Side-chain variants of a minibinder against a bacterial UPF0033 domain-containing protein

The target is a bacterial UPF0033 domain-containing protein.

Target sequence: MTENITPDETLDCSGLSCPMPLLKTKKFIGGMKSGQVLEVISTDPGTKNDLPAFAKKGGHEFLGTKDEDGRSKLYLKVK

Starting binder sequence: QKYNMSTEEIKRRIREAVDEIPGSFRRFIAEQLGVDAKPEEVTDAMLDRLAAIIRERHPAFLDLLQ

In silico complex, binder last:
């Protein structure tokens, strides 16, 4: 499902624990344009549940997750 | 020009963040306060405690609340 996603921006949250990945994502999206795709990289396992919920609540579209090398890459499309 | 955020301002920003990223803050609250609280269960007393913790130990956290 996520195999062909090319992000417009990448936000690396590796090594950060809750709620930092979500706070950084929220702030970063404020500078993005509607329709742009953000790749969020996180090593906090809770992000996999939290980011989709954040996207839904904010009206963004959650596109999917890839797990690579002990990291999760999460993709959301800015509303 | 610049001013330090008051405790009341920090609490207001925490309330906003709890509503916007509830799952992530729910985990943070459980870690810091030892309680599992839904967004609607976060009390003023809990916000007081979180503001103190964030101000004392997490200055980078404050920057992200702005």
């Amino acid at each position: 499902m996520t195999e062909n996603i090319t992000p417009d921006e990448t936000l690396d949250c590796s090594g950060l624990s809750c709620p930092m990945p979500l706070l950084k994502t929220k702030k970063f999206i404020g500078g993005m344009k509607s329709g742009q795709v953000l790749e969020v990289i996180s090593t906090d396992p809770g992000t996999k549940n939290d980011l989709p919920a954040f996207a839904k609540k904010g009206g963004h579209e959650f596109l999917g997750t890839k797990d690579e090398d002990g990291r999760s890459k999460l993709y959301l499309k800015v509303k | 020009q610049k001013y330090n955020m008051s405790t009341e301002e920090i609490k207001r920003r925490i309330r906003e963040a709890v509503d916007e990223i509830p799952g992530s803050f729910r985990r943070f609250i459980a870690e810091q306060l030892g309680v599992d609280a839904k967004p609607e269960e976060v009390t003023d007393a809990m916000l007081d405690r979180l503001a103190a913790i964030i101000r004392e130990r997490h200055p980078a956290f404050l920057d992200l609340l702005q």

Every structure and every change in binding described here is a computed prediction, not a measurement.

1. D19V — predicted call: no appreciable difference. Binder Asp19, in helix 1, only grazes target Lys57, and valine does the same. Removing a negative charge near a lysine might seem costly, but this pair appears too loosely associated for it to matter. The starting design remains the current lead.

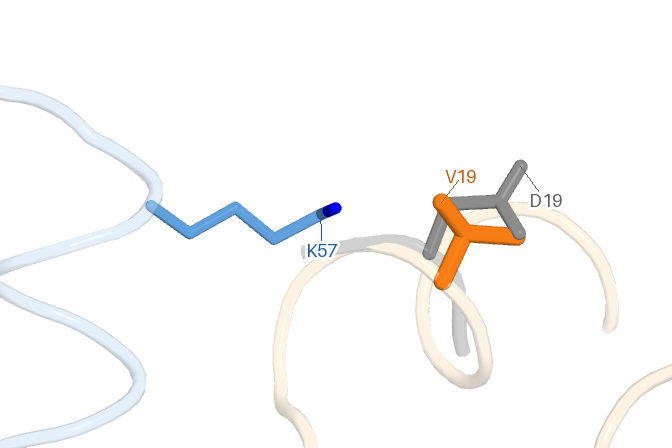
D19V beside target Lys57, with the old side chain in gray, the new one in orange and the target residue in blue. Only one of the repeated predictions is pictured each time, with dashes for its possible hydrogen bonds; the text counts only contacts that most of the models share.

2. In the presence of D19Y and E31R, predicted binding to the target appears enhanced. Binder Tyr19 stays at the fringe of target Lys57. In helix 2, Glu31 scarcely reaches target Cys18, whereas Arg31 forms a hydrogen bond to its backbone; binder Ser24 meanwhile loses its packing against target Asp50. Arginine can donate to a backbone carbonyl as glutamate cannot, a plausible source of the gain, although neither mutation is tested alone. Both are carried forward.

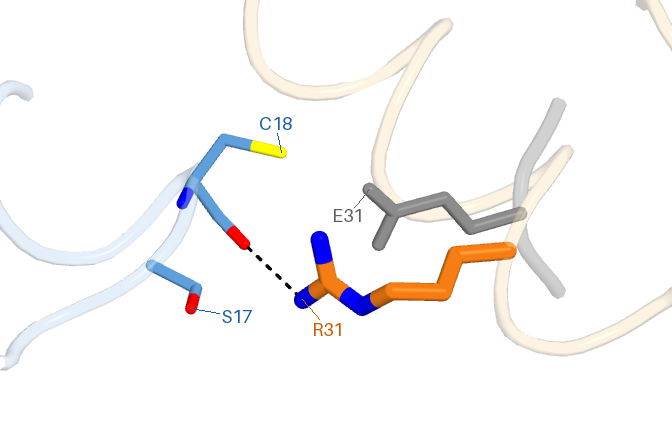
E31R with target Ser17 and Cys18.

3. Versus the current lead, the L64V variant is modelled to bind about equally well. Binder Leu64, in helix 4, lies against target Met20, Leu23 and Lys24, and valine keeps the same partners. This largely nonpolar patch seems to accept a shorter aliphatic side chain. The lead retains leucine.

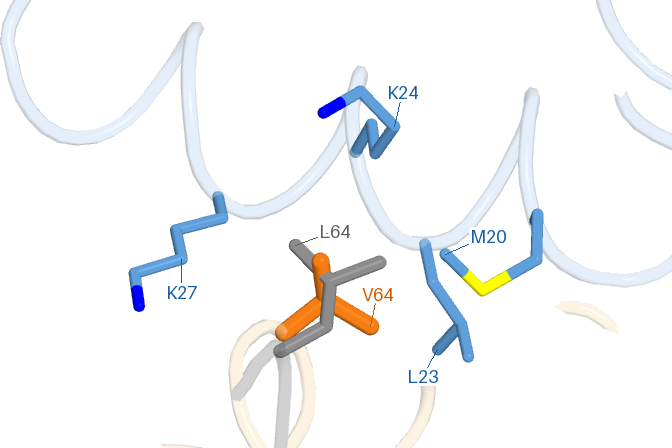
L64V among target Met20, Leu23, Lys24 and Lys27.

4. Y19I with S24F, compared with the current lead, is predicted to reduce affinity sharply. Binder Ile19 gives up the marginal contact with target Lys57. In helix 2, Ser24 sits against target Pro19 and Leu22; phenylalanine also engages Cys18 and Asp50, and the binder shifts. Its Glu20 trades a salt bridge with target Lys26 for one with Lys57, and its Ile21 leaves target Leu23 and meets Ala53. The ring probably needs more room than this site offers. Neither mutation is kept.

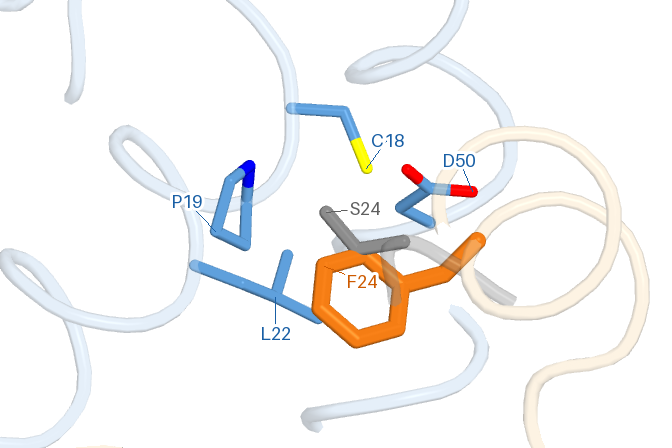
S24F with target Cys18, Pro19, Leu22 and Asp50.

5. For binding to the target, L64W is expected to be strongly detrimental. Tryptophan keeps the leucine's contacts with target Met20, Leu23 and Lys24 and adds Lys27, so lost partners do not explain the result. Since valine is tolerated here, the likely difficulty is fitting a broad, rigid indole against the target helix. Binder Leu64 stays.

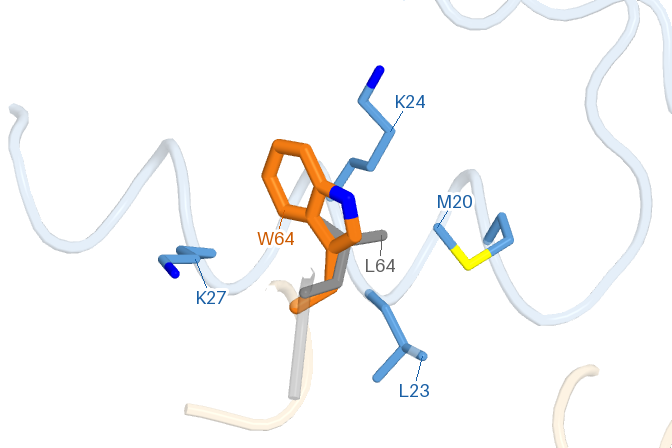
L64W among target Met20, Leu23, Lys24 and Lys27.

6. P22A with D63A — predicted call: worse. Neither proline nor alanine at binder position 22, at the start of helix 2, holds a persistent contact with the target. In helix 4, Asp63 makes a backbone hydrogen bond to target Lys27, which Ala63 merely brushes. Binder Ser24 regains its packing against target Asp50. The cost may lie in the missing hydrogen bond or in the loss of proline's rigidity, and the pair is set aside.

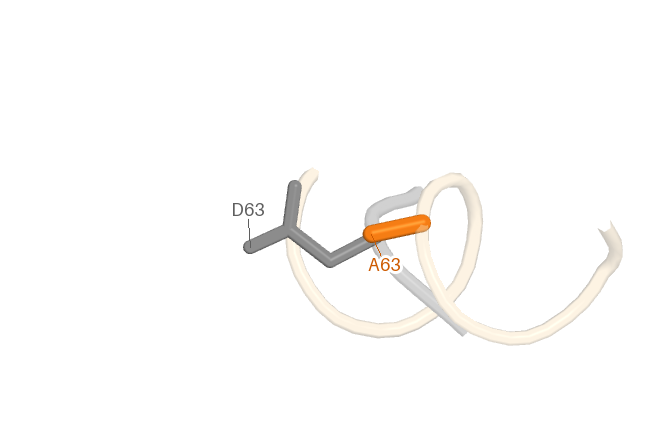
D63A, with no target residue near enough to be drawn.

7. In the presence of P22R and G23P, predicted binding appears greatly diminished. In the lead, binder Pro22 has no lasting target partner and Gly23 only skims target Asp50. The variant cannot be placed reliably on the target, so its contacts offer no explanation. Replacing flexible glycine with proline while removing the neighboring proline may distort the entry to helix 2. The lead is unchanged.

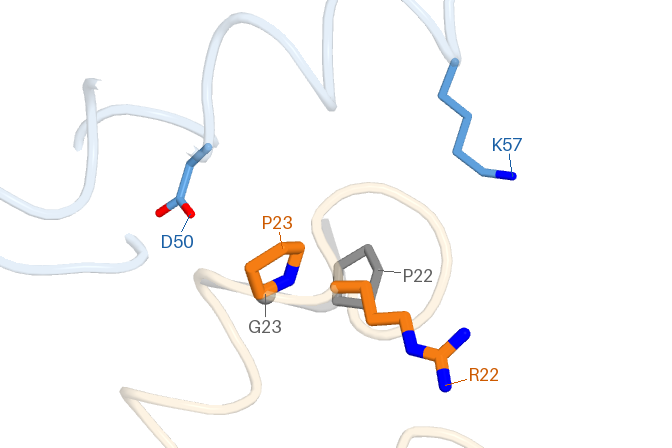
G23P and P22R with target Asp50 and Lys57.

8. Versus the current lead, the F61M variant is predicted to bind better. Methionine, in helix 4, covers the same target residues as phenylalanine: Pro19, Met20 and Leu23. Elsewhere, binder Pro22 comes to rest against target Lys57, and binder Ser24 against target Asp50. A flexible, unbranched side chain may follow this hydrophobic surface more closely than a flat ring and let the binder settle. F61M joins the lead.

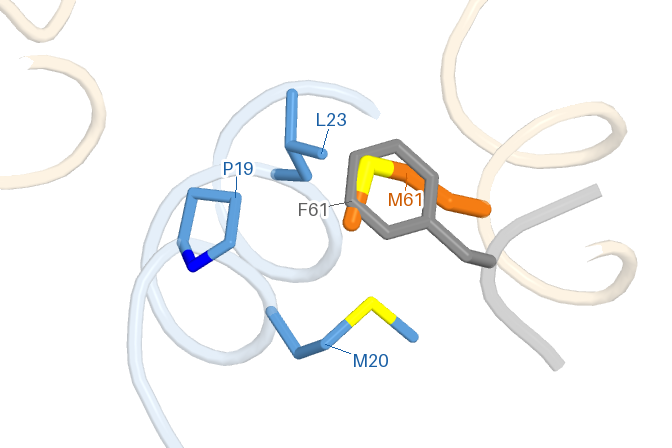
F61M with target Pro19, Met20 and Leu23.

9. R27F with L65V, compared with the current lead, is predicted to reduce affinity substantially. Binder Arg27, in helix 2, lies over target Gly46 and forms a salt bridge with Asp50; phenylalanine exchanges both for contact with target Cys18. In helix 4, Val65 meets target Leu23 just as leucine does. The packing gained in variant 8 disappears, although hydrogen bonds form from binder Tyr19 to target Lys57 and from binder Ser24 to target Asp50. Loss of the charge pair is the likeliest cause, and both mutations are dropped.

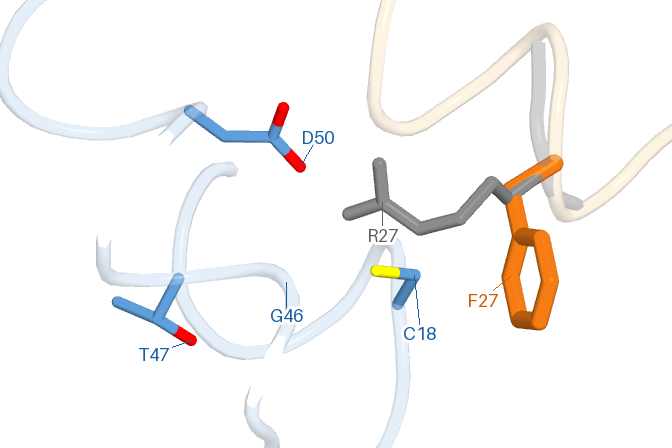
R27F with target Cys18, Gly46, Thr47 and Asp50.

10. For binding to the target, Y19T with R27I is computed to be highly detrimental. Binder Thr19 makes a backbone hydrogen bond to target Lys57, but Ile27 abandons target Gly46 and Asp50 for Cys18. Binder Ser24 again hydrogen-bonds to target Asp50, the packing from variant 8 is again lost, and binder Arg31 releases the target backbone. Although each comes with a second mutation, the two nonpolar replacements of Arg27 suggest that hydrophobic contact cannot stand in for its salt bridge. The lead stands.

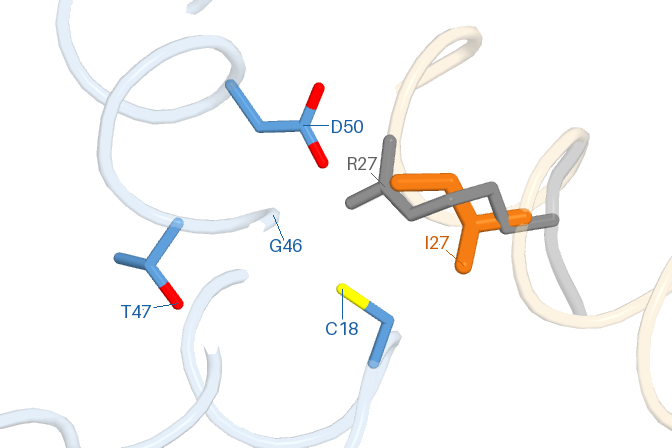
R27I with target Cys18, Gly46, Thr47 and Asp50.

11. F28R with Q66S — predicted call: much worse. Binder Phe28, in helix 2, rests on target Pro19. Arginine keeps that contact and hydrogen-bonds to target Ser17 and the Cys18 backbone, while binder Arg31 loses its own bond there. At the binder's C terminus, serine is as peripheral to target Lys27 as glutamine. Arg28 may compete with Arg31, and it probably covers a proline less well than an aromatic ring does. Neither mutation is retained.

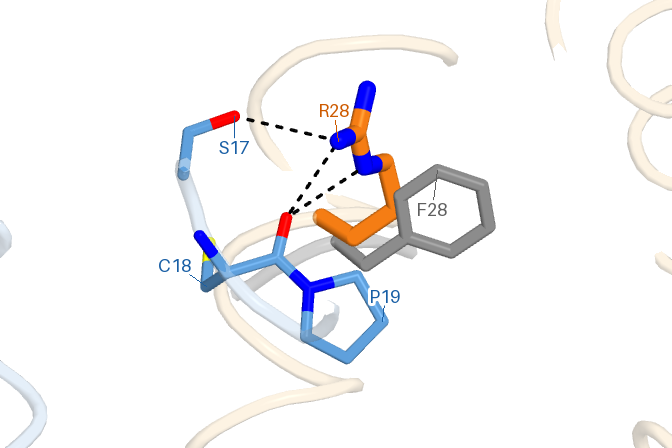
F28R with target Ser17, Cys18 and Pro19.

12. In the presence of P22Y and S24Y, modelled binding appears severely diminished. In the lead, binder Pro22 touches target Lys57, while Ser24 fits against target Pro19, Leu22 and Asp50, with a backbone hydrogen bond to the last. No dependable arrangement of the complex emerges for the variant. Crowding at position 24 would agree with variant 4, though losing Pro22 may also contribute. The pair is discarded.

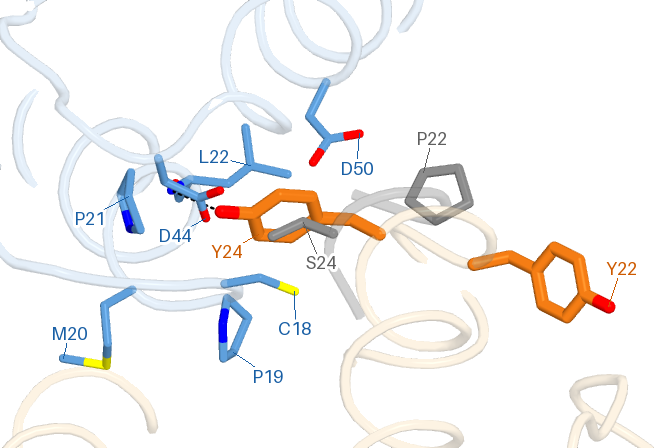
S24Y and P22Y with nearby target residues, including Cys18, Pro19, Leu22 and Asp50.

13. Versus the current lead, the Q66E variant is expected to bind about equally well. Both side chains make only glancing contact with target Lys27. Glutamate offers a complementary charge, but no salt bridge results, perhaps because the binder's last residue is mobile and exposed to water. The lead keeps Gln66.

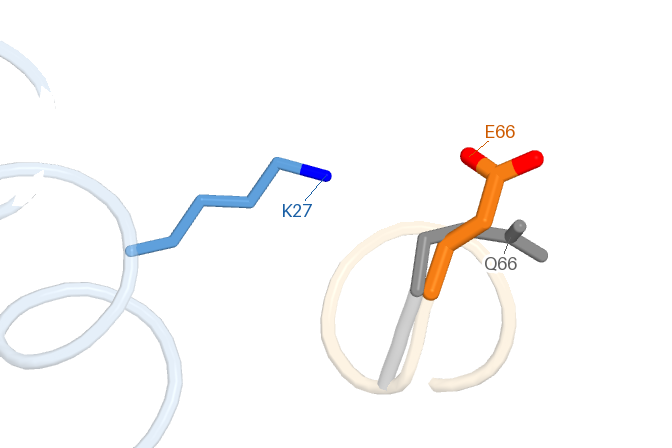
Q66E beside target Lys27.

14. K2P with D63P, compared with the current lead, is predicted to enhance affinity. Binder position 2, in the N-terminal loop, has no stable target contact before or after. Pro63 preserves the backbone hydrogen bond to target Lys27 that alanine loses in variant 6. Binder Pro22 and Ser24 give up their packing against target Lys57 and Asp50, respectively, so the contacts do not account for the gain. Either proline might restrain the backbone in a useful shape. Both enter the lead.

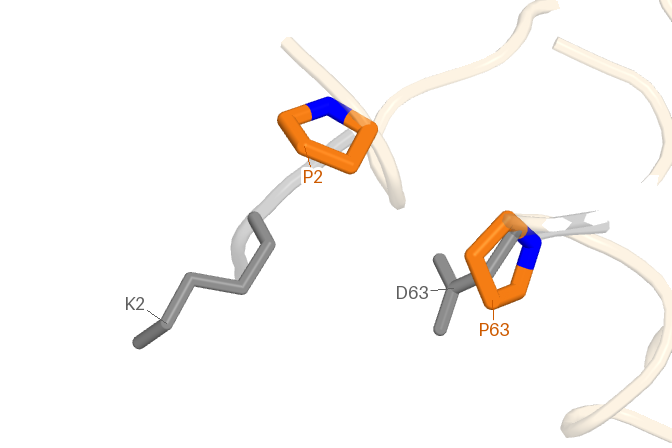
D63P and K2P, with no target residue near enough to be drawn.

15. For binding to the target, F25Y with F28I is predicted to be strongly detrimental. In helix 2 of the lead, Phe25 contacts target Pro19 and Leu23, and Phe28 contacts target Cys18 and Pro19. The variant's placement is too uncertain to assign new contacts. Burying a hydroxyl at position 25, or replacing the ring at 28 with a β-branched side chain, could spoil the fit around the target proline. Neither mutation is adopted.

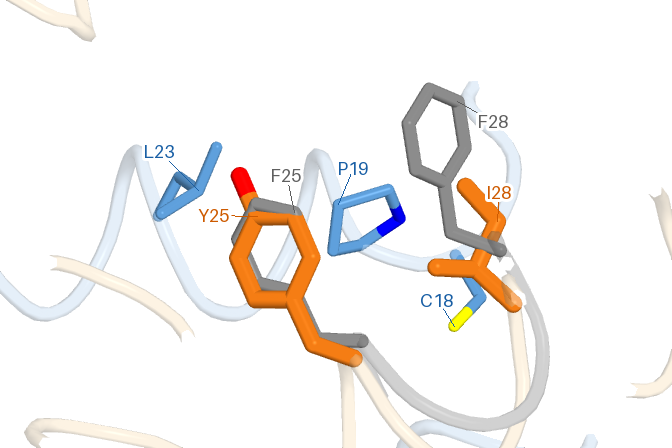
F28I and F25Y with target Cys18, Pro19 and Leu23.

16. F25L with L64I — predicted call: essentially no difference. Binder Leu25 keeps target Pro19 but not Leu23, and Ile64 keeps target Leu23 and Lys24 but not Met20 or Lys27. Binder Met61 also withdraws from target Leu23, while Gln66 gains a backbone hydrogen bond to target Lys27. Both aliphatic replacements may be tolerated, or their effects may cancel. The lead stays as it is.

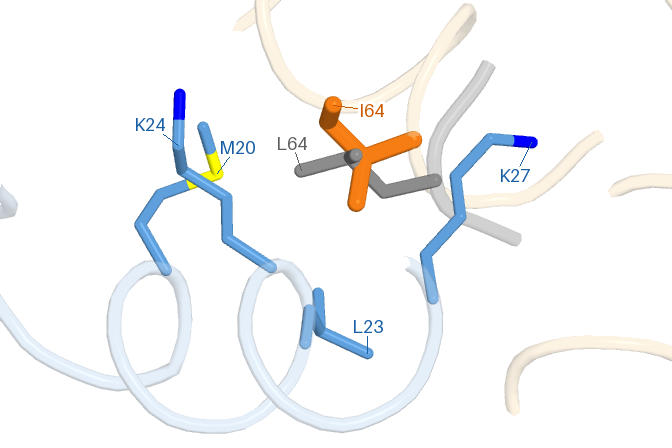
L64I among target Met20, Leu23, Lys24 and Lys27.

17. In the presence of F25M, computed binding appears enhanced. Binder Met25 retains the phenylalanine's contact with target Pro19 and loses that with Leu23. Leucine does the same in variant 16, so the contacts alone do not explain the improvement. As at binder position 61, an unbranched hydrophobic chain may adapt to the surface with less strain. F25M is carried forward.

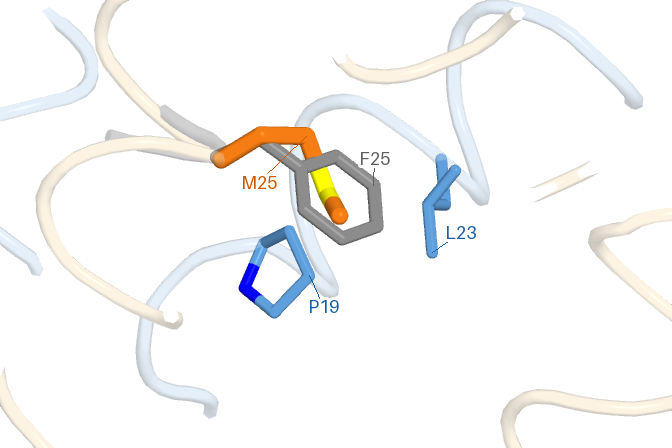
F25M with target Pro19 and Leu23.

18. Versus the current lead, the E20L variant is modelled to bind about equally well. Binder Glu20, in helix 1, lies along target Lys26 and forms a salt bridge with it; leucine keeps only the packing. This charge pair may be worth little in competition with water, or nonpolar contact with the lysine's carbon chain may compensate. The lead retains Glu20.

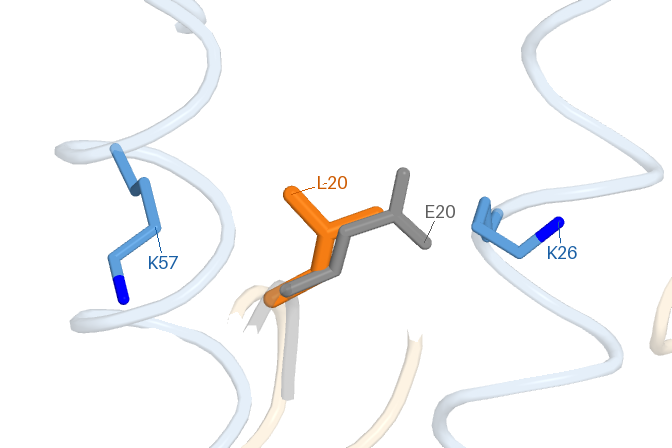
E20L with target Lys26 and Lys57.

The best design overall is variant 17, which carries K2P, D19Y, F25M, E31R, F61M and D63P. It is predicted to bind far better than the starting design, and its interface is modelled with confidence.

Final binder sequence: QPYNMSTEEIKRRIREAVYEIPGSMRRFIARQLGVDAKPEEVTDAMLDRLAAIIRERHPAMLPLLQ

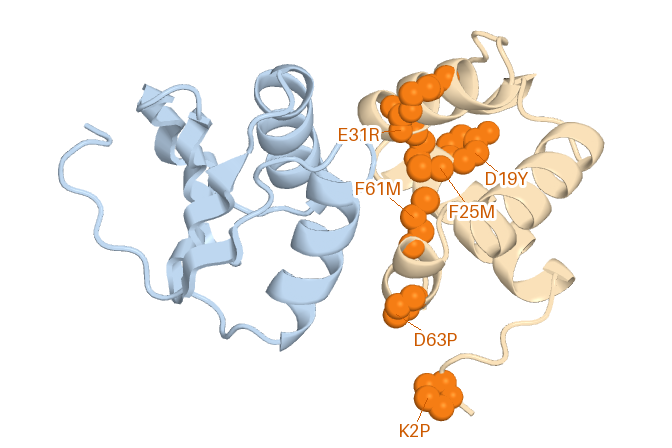
The whole final complex, with the target in pale blue, the binder in pale orange and the side chains that differ from the start as orange spheres.

The predictions favor a binder that covers the target's hydrophobic surface around Pro19, Met20, Leu22 and Leu23 with nonpolar side chains of moderate size. Methionine is preferred to phenylalanine at binder positions 25 and 61, the only gains traced to single mutations. Position 64 suits leucine or valine, and possibly isoleucine, but not tryptophan. Binder Ile21, never varied, meets target Leu22, Leu23 and Phe54, and binder Leu65 adds to the cover of target Leu23.

Along helix 2, where most of the evidence comes from paired mutations, the predictions favor a small residue at 24, arginine at 27 to pair with target Asp50, phenylalanine at 28 against target Pro19, and arginine at 31 to reach the backbone of target Cys18. Binder Tyr19, which has a backbone hydrogen bond to target Lys57 in the final model, and the prolines at 2 and 63 belong to favorable pairs, but their separate contributions are unknown.

The changes to avoid, on these predictions, are an aromatic ring at binder position 24, excess bulk at 64, replacement of Arg27 or Phe28, and disturbance of Pro22 and Gly23. Adding or removing a negative charge at positions 19, 20 or 66, near the target's lysines, makes little predicted difference. The fit of side chains at the center appears to matter more than how many target residues they touch.